Scientist: The target is a bacterial RelE/ParE family toxin from a type II toxin-antitoxin system, and the binder is an antibody Fv.

The target sequence: MEVLILKVQFFKSETGVEPVRKWLKDELSAEDRKTIGEDIKTLQEGFPIGMPLVRSLGDGLWELRSAISGKRITRILFCHDDDKLLLLHGFIKKRQATPKKEINIAAKRRQVASN

The starting binder: VH: QVQLQQSDAELVKPGASVKISCKASGYPFAYFPMHWVKQKPEQGLEWIGYILPKNGDAKYNEKFKGKATLTADKSSSTAYMQLNSLTSEDSAVYFCKMNAFGYWGQGTTLTVSS VL: DIVMTQSQKFMSTSLGNRVSVTCKASQNIGRRLAWFQQKPGQSPKTLIYSASYRNSGVPDRFTGSGSGTDFTLTINNVQSEDLAEYFCQQSRYVPLTFGGGTKLEIK

The two are predicted to dock like this:
Amino acid sequence: MEVLILKVQFFKSETGVEPVRKWLKDELSAEDRKTIGEDIKTLQEGFPIGMPLVRSLGDGLWELRSAISGKRITRILFCHDDDKLLLLHGFIKKRQATPKKEINIAAKRRQVASN
Amino acid sequence: QVQLQQSDAELVKPGASVKISCKASGYPFAYFPMHWVKQKPEQGLEWIGYILPKNGDAKYNEKFKGKATLTADKSSSTAYMQLNSLTSEDSAVYFCKMNAFGYWGQGTTLTVSS
Amino acid sequence: DIVMTQSQKFMSTSLGNRVSVTCKASQNIGRRLAWFQQKPGQSPKTLIYSASYRNSGVPDRFTGSGSGTDFTLTINNVQSEDLAEYFCQQSRYVPLTFGGGTKLEIK
């Protein structure tokens, strides 16, 4: 029996779209999805954890940093709510710092989910 | 910063019971499992079980069912492990640990002696 | 139960050398393996989680590798403060299980 106590939930828009799930399917290879899936399981097992896998962005927003093929790093922005980790926004790192645009997308989605 | 502070060492007689505490700070205690681990020099480390403080759900290593009882008090952010019907085989250092690989408490030494 | 085997109970090395501590799982655990360091009289300290991620504050001379059943903790440029016992732990399946430990000594 696997040890996964925290639950993972994909943010779902008002129209029923789950942007992180769609991004994983559309933008990443099966092997890279497997890597990210294992990192998500590591979150469920040991959150809160820190660098290199997870960074706090402040205000209850967190960043999962998965190293995938081609020396790329994906970022999944998420929050913790009760016994759940809510996956808000995913993108591939293009710069060392997380752009404010990406943080704003995640923050808006978190607010929608809390209504 | 996560901190886990365990209760002091215990010296007890065979047949007695003991309750070891683990007070947590620096994270949302209720939502993360608290694990307990037994260490004897010749036996190494053994996982006892975990408790999720939010709802009191616990999972136990089969070896420790009936021996250990895990509880938690959300209002004081404290997890407890009670060990019953103590024998010399229960003499060990006991650790609480946040999550499967997270932070460790400092350990509580239990000595069972007549 | 998943048996975690550390085949070397003791390892001897000299300061500055490279050492490798191995851990084998009795069945596939993916990358859900952690390495702990324990010095005498102290609680364990988490070095590596998820097979290869270095925990905060752990020197970069510690590296973890492997997946599935075979895992390695490598210590480069061994320092005196690295003299400790090293344990692996799988966290994929209940009950969680630990390796028997490997004590690192300086000769």

Where do they meet?

Colleague: At the toxin's N-terminus, an acidic helix carrying Glu45, the loop from Phe47 to Leu53, and a patch around His80 and Asp82. Structures and binding effects alike are computed, not measured. Numbering is sequential along each chain; binder residues are marked VH or VL, and the rest are the target's.

Scientist: VL Arg31 grazes Glu38, and VL Ser91 hydrogen-bonds to Glu45. If VL R31G/S91D goes in, is the complex more or less stable?

Colleague: Less stable, by prediction, with no reliable pose. Aspartate probably repels Glu45, though the glycine may contribute.

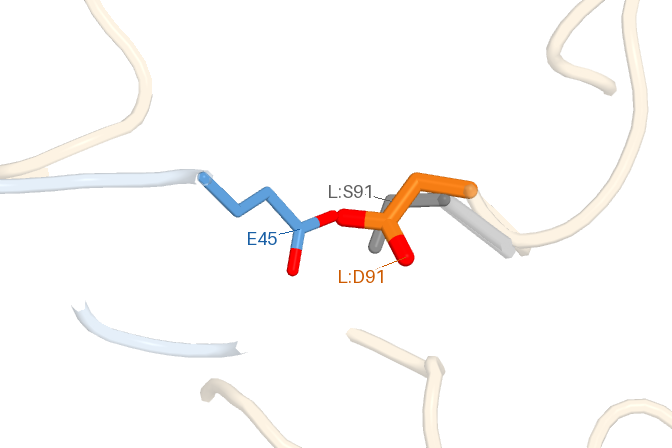
VL S91D overlaid on the parent's pose near Glu45, with the old side chain gray, the new one orange and target residues blue. Each close-up shows one of several predicted models, with close polar atoms joined by dashes; the description keeps to bonds found in a majority of the models.

Scientist: VH Ala100 and VL Ser91 both touch Glu45. Tell me whether VH A100K/VL S91M affects binding.

Colleague: It seems to: predicted binding weakens, and the pose is uncertain. Two long side chains may crowd Glu45, and methionine cannot replace serine's hydroxyl.

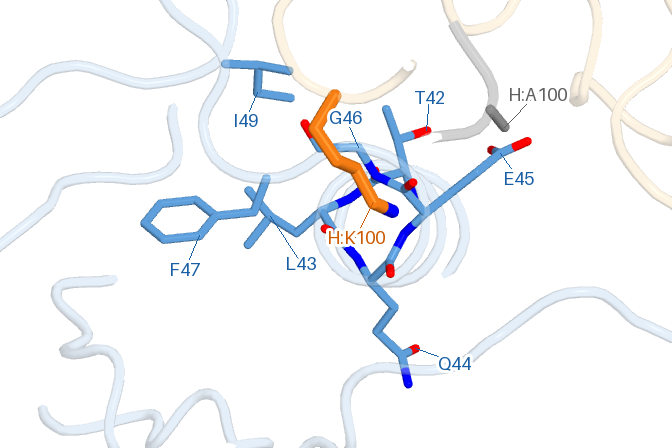
VH A100K overlaid on the parent's pose near Thr42, Glu45 and Phe47.

Scientist: With VL R31K alone, at that glancing contact with Glu38, is binding tightened or loosened?

Colleague: Seemingly neither, in the model. Lysine forms a salt bridge with Glu38, perhaps offset by lost VH contacts with Ile5 and the Gly46 backbone. The starting design remains the parent sequence.

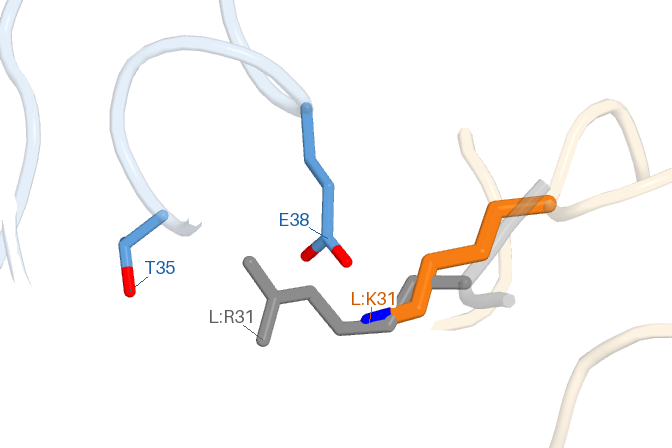
VL R31K beside Thr35 and Glu38.

Scientist: VH Tyr31 lies against His80 and hydrogen-bonds to Asp82, while VL Asn55 has no steady contact. Would VH Y31R/VL N55F make the complex more or less stable?

Colleague: Less stable, as modelled, without a dependable pose. This patch may prefer a ring to a flexible, charged side chain.

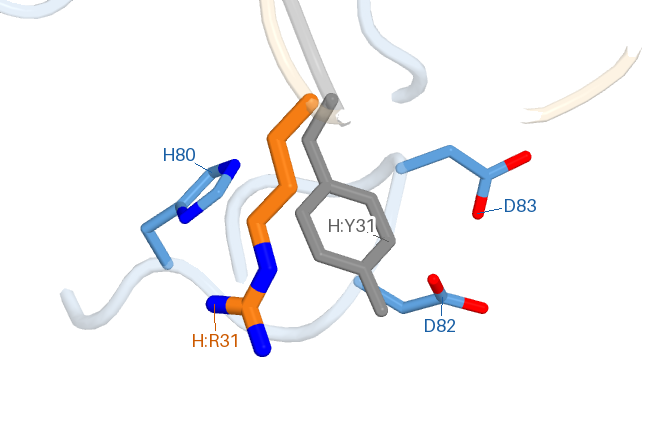
VH Y31R beside His80, Asp82 and Asp83.

Scientist: VH Asn99 hydrogen-bonds to the backbone of Gly46 and Phe47. Does VH N99K affect binding?

Colleague: Apparently: computed binding weakens, and no clear pose emerges. Lysine is probably too long to reproduce the short amide's bonds.

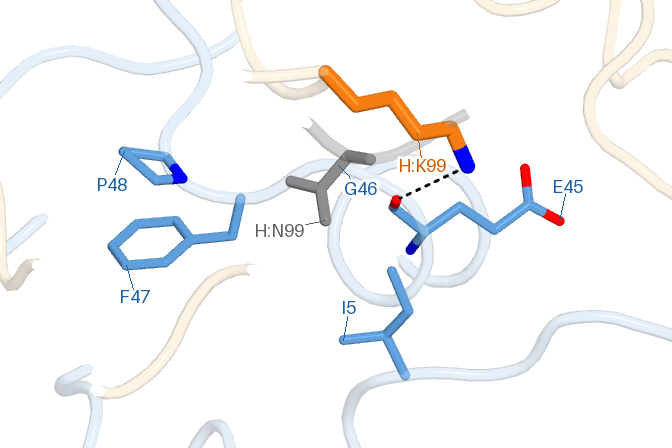
VH N99K near Glu45, Gly46 and Phe47.

Scientist: VL Arg54 skims Met51 and Pro52, and VL Ser91 bonds to Glu45. Does VL R54W/S91N tighten or loosen binding?

Colleague: Loosens it, the prediction suggests, leaving the geometry unresolved. Even asparagine may fit poorly beside Glu45, but the tryptophan could also be responsible.

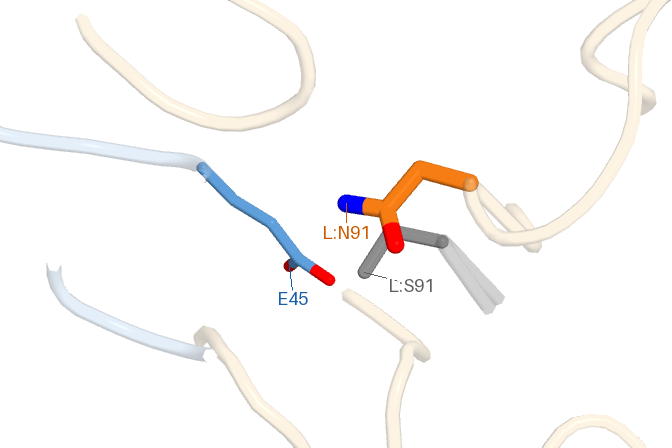
VL S91N beside Glu45.

Scientist: VH Leu52 rests on Ile5. VL Tyr53 touches Pro52 and Leu53 and hydrogen-bonds to Asp39. With VH L52Y/VL Y53W, is the complex more or less stable?

Colleague: Predicted to be less stable, with no trustworthy pose. Both side chains grow, and losing the hydroxyl that meets Asp39 may matter.

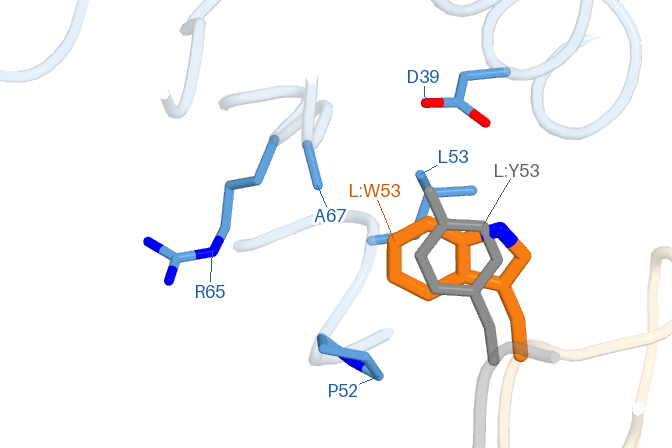
VL Y53W near Asp39, Pro52 and Leu53.

Scientist: VH Lys59 only brushes Met1, as VL Arg31 does Glu38. Tell me whether VH K59V/VL R31L affects binding.

Colleague: It seems to: modelled binding weakens. The pose is unclear, but removing two positive charges may be costly against an acidic site.

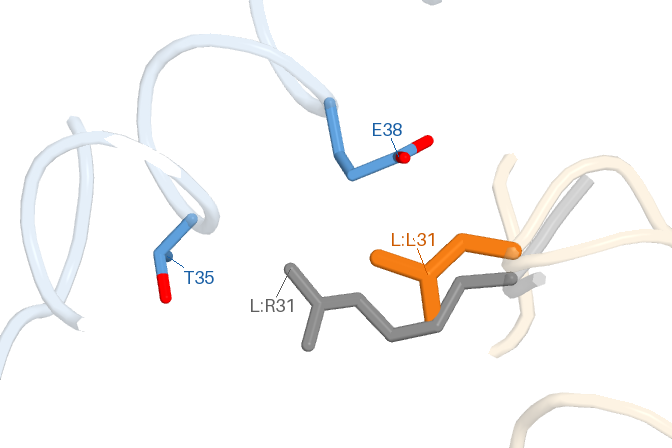
VL R31L overlaid on the parent's pose near Thr35 and Glu38.

Scientist: VH Asn99 holds the target backbone, and VL Ser56 scarcely reaches Met51. With VH N99R/VL S56M, is binding tightened or loosened?

Colleague: Loosened, by the look of the prediction, with no settled pose. Arginine, like lysine, is probably too long here.

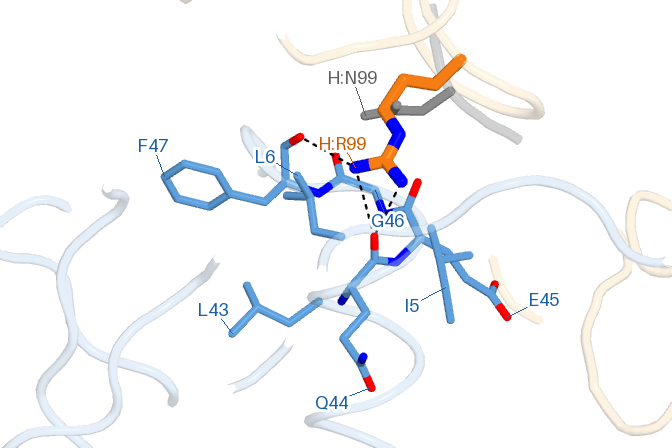
VH N99R near Glu45, Gly46 and Phe47.

Scientist: VH Tyr31 meets His80 and Asp82, and VH Phe32 nestles against Leu6, Phe47, Pro48 and His80. Would VH Y31F/F32S make the complex more or less stable?

Colleague: More stable, by prediction, so this becomes the parent sequence. VH Phe31 lies against His80, Asp82 and Asp83, while VH Ser32 trades its packing for a hydrogen bond to the Phe47 backbone. Either substitution could supply the gain.

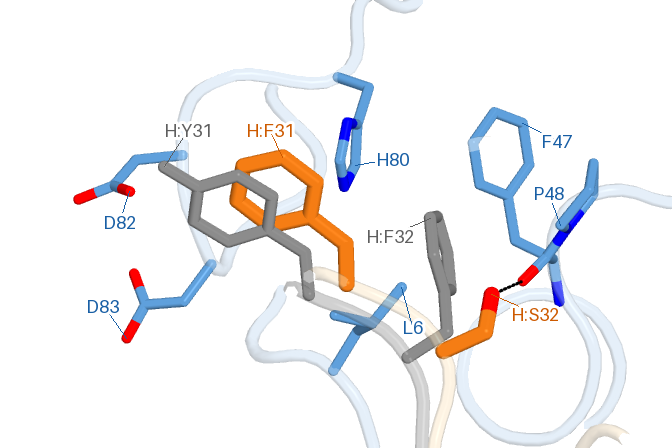
VH Y31F/F32S near Phe47, His80 and Asp82.

Scientist: VL Tyr49, in the framework, contacts Thr42 and Ile49. VL Val94 touches Val3 and shares a backbone hydrogen bond with Met1. Does VL Y49S/V94F affect binding?

Colleague: It seems to: predicted binding weakens sharply, with no credible pose. Serine probably leaves a gap, while phenylalanine may crowd the target's N-terminus.

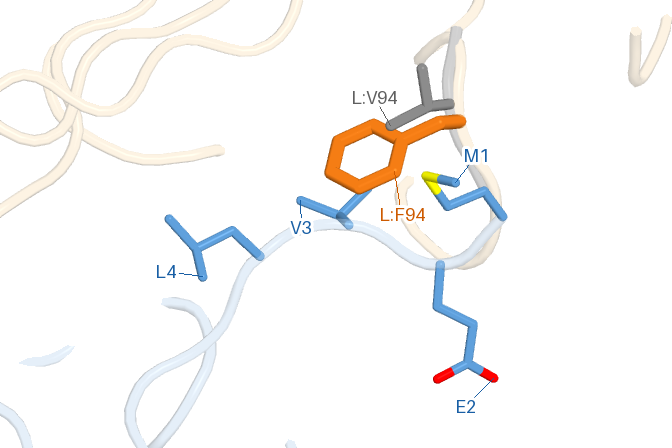
VL V94F overlaid on the parent's pose near Met1 through Leu4.

Scientist: VH Ser32 bonds to the Phe47 backbone, and VH Gly102 has no steady partner. Does VH S32F/G102T tighten or loosen binding?

Colleague: Tightens it, in the model, and both carry forward. The restored ring regains Leu6, Phe47, Pro48 and His80, and VH Thr102 hydrogen-bonds to the Gly46 backbone. Having both packing and a backbone bond likely helps.

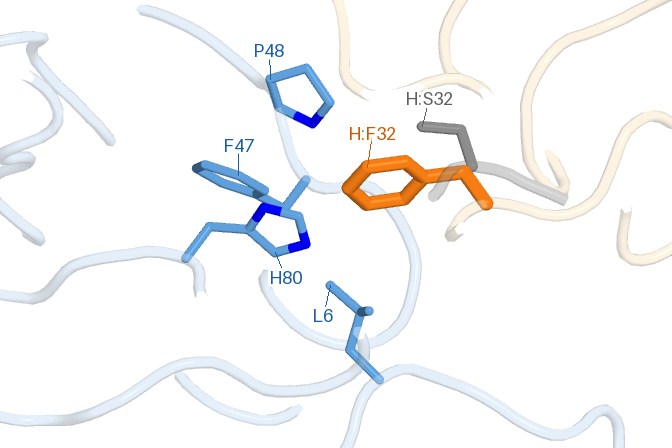
VH S32F among Leu6, Phe47, Pro48 and His80.

Scientist: VH Pro33 now lacks a steady contact, and VH Ala100 just grazes Glu45. If VH P33Q/A100T goes in, is the complex more or less stable?

Colleague: More stable, as computed, giving a new parent sequence. VH Gln33 hydrogen-bonds to the Leu4 backbone, and VH Thr100 to Glu45. Together these plausibly outweigh losses elsewhere, including VL Arg32's salt bridge with Glu2.

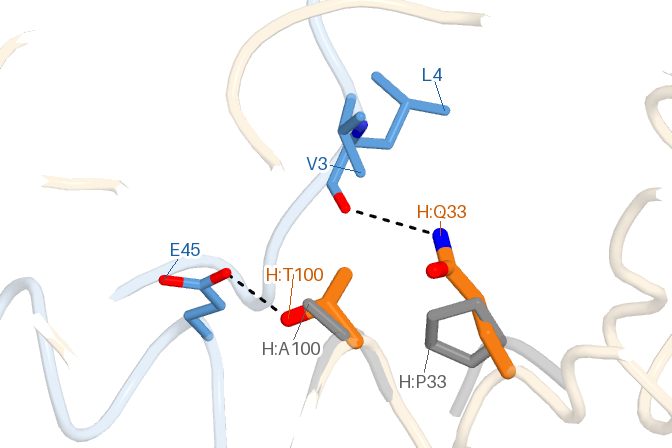
VH P33Q/A100T near Val3, Leu4 and Glu45.

Scientist: In this parent sequence, VL Arg31 has no lasting contact. Tell me whether VL R31K affects binding in this round.

Colleague: It doesn't appear to in the prediction, and it isn't kept. The Glu38 salt bridge forms again, but may be too exposed to water to add much.

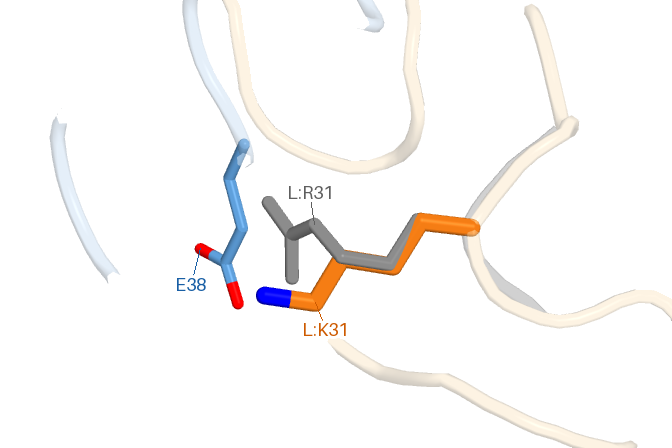
VL R31K beside Glu38.

Scientist: VH Phe32 sits on the patch around Phe47, and VH Thr100 bonds to Glu45. With VH F32V/T100A, is binding tightened or loosened?

Colleague: Loosened, as modelled. Valine hardly reaches Phe47 and Pro48, and alanine loses hold of Glu45. Both are probably too small, and valine lacks the hydroxyl that lets serine bond to the backbone.

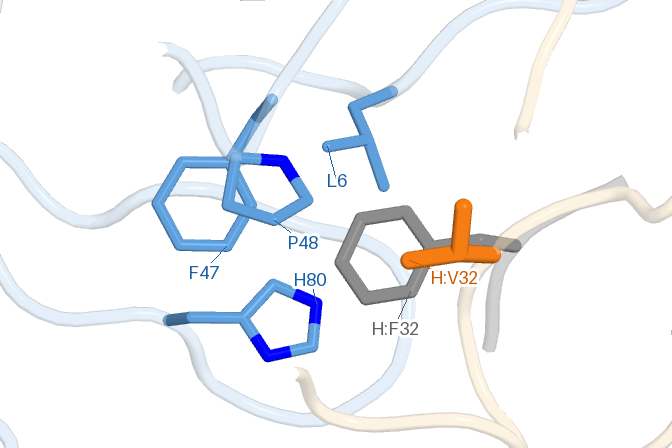
VH F32V near Leu6, Phe47, Pro48 and His80.

Scientist: VL Ser56 now hydrogen-bonds to the Met51 backbone. Would VL S56T make the complex more or less stable?

Colleague: More stable, by prediction, and it joins the parent sequence. Threonine makes the same bond, so the contacts don't explain the gain.

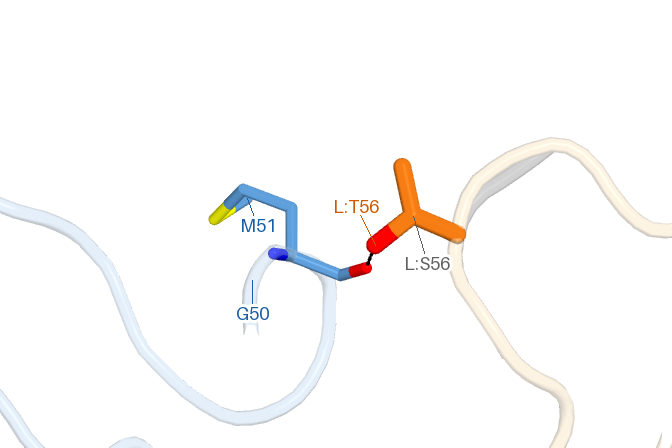
VL S56T beside Gly50 and Met51.

Scientist: VL Arg32 forms a salt bridge with Glu45. VL Tyr53 bonds to Asp39 and touches Thr42 and Leu53. Does VL R32Q/Y53T affect binding?

Colleague: It seems to: predicted binding weakens, so neither stays. Glutamine hydrogen-bonds to Glu45 without pairing its charge, and threonine makes no steady contact. Those losses likely outweigh VH Asn99's regained bond to the Gly46 backbone.

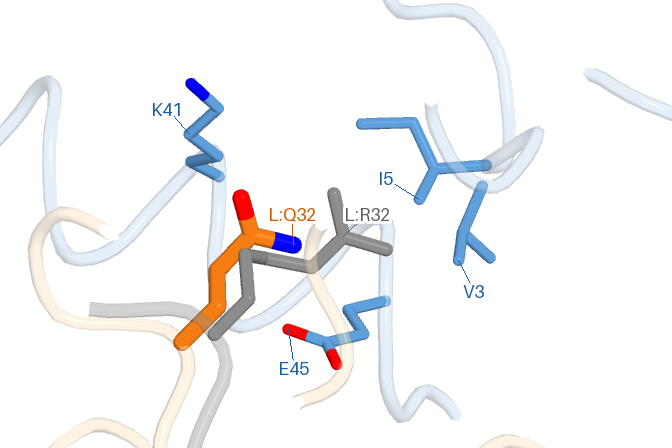
VL R32Q near Val3, Lys41 and Glu45.

Scientist: Which design comes out best?

Colleague: The one carrying VH Y31F/P33Q/A100T/G102T and VL S56T. It is predicted to bind far better than the start, with a confidently modelled interface.

Its sequence: VH: QVQLQQSDAELVKPGASVKISCKASGYPFAFFQMHWVKQKPEQGLEWIGYILPKNGDAKYNEKFKGKATLTADKSSSTAYMQLNSLTSEDSAVYFCKMNTFTYWGQGTTLTVSS VL: DIVMTQSQKFMSTSLGNRVSVTCKASQNIGRRLAWFQQKPGQSPKTLIYSASYRNTGVPDRFTGSGSGTDFTLTINNVQSEDLAEYFCQQSRYVPLTFGGGTKLEIK

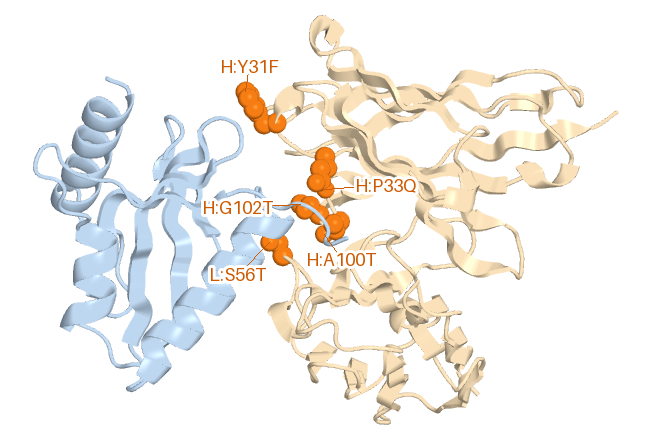
The whole final complex, with the target pale blue, the binder pale orange and side chains that differ from the start as orange spheres.

Scientist: So what does this target want from a binder?

Colleague: The predictions favor surrounding Glu45 with small hydroxyl side chains, VH Thr100 and VL Ser91, plus the positive charge of VL Arg32. They favor aromatic rings on either side: VH Phe31 and VH Phe32 toward His80 and Phe47, and VL Tyr49 and VL Tyr53 around Thr42.

They also favor neutral polar groups that reach the target's backbone, namely VH Gln33, VH Asn99, VH Thr102 and VL Thr56, while VL Arg92 and VL Val94 pair backbone to backbone with the N-terminus.

They argue against long, positively charged replacements for VH Asn99, acidic or larger ones for VL Ser91, and shrinking those two VL tyrosines. A salt bridge to Glu38 brings no evident predicted gain. Most substitutions come in pairs, so the firmest single-position lessons are to prefer VH Asn99 over lysine and VL Thr56 over serine.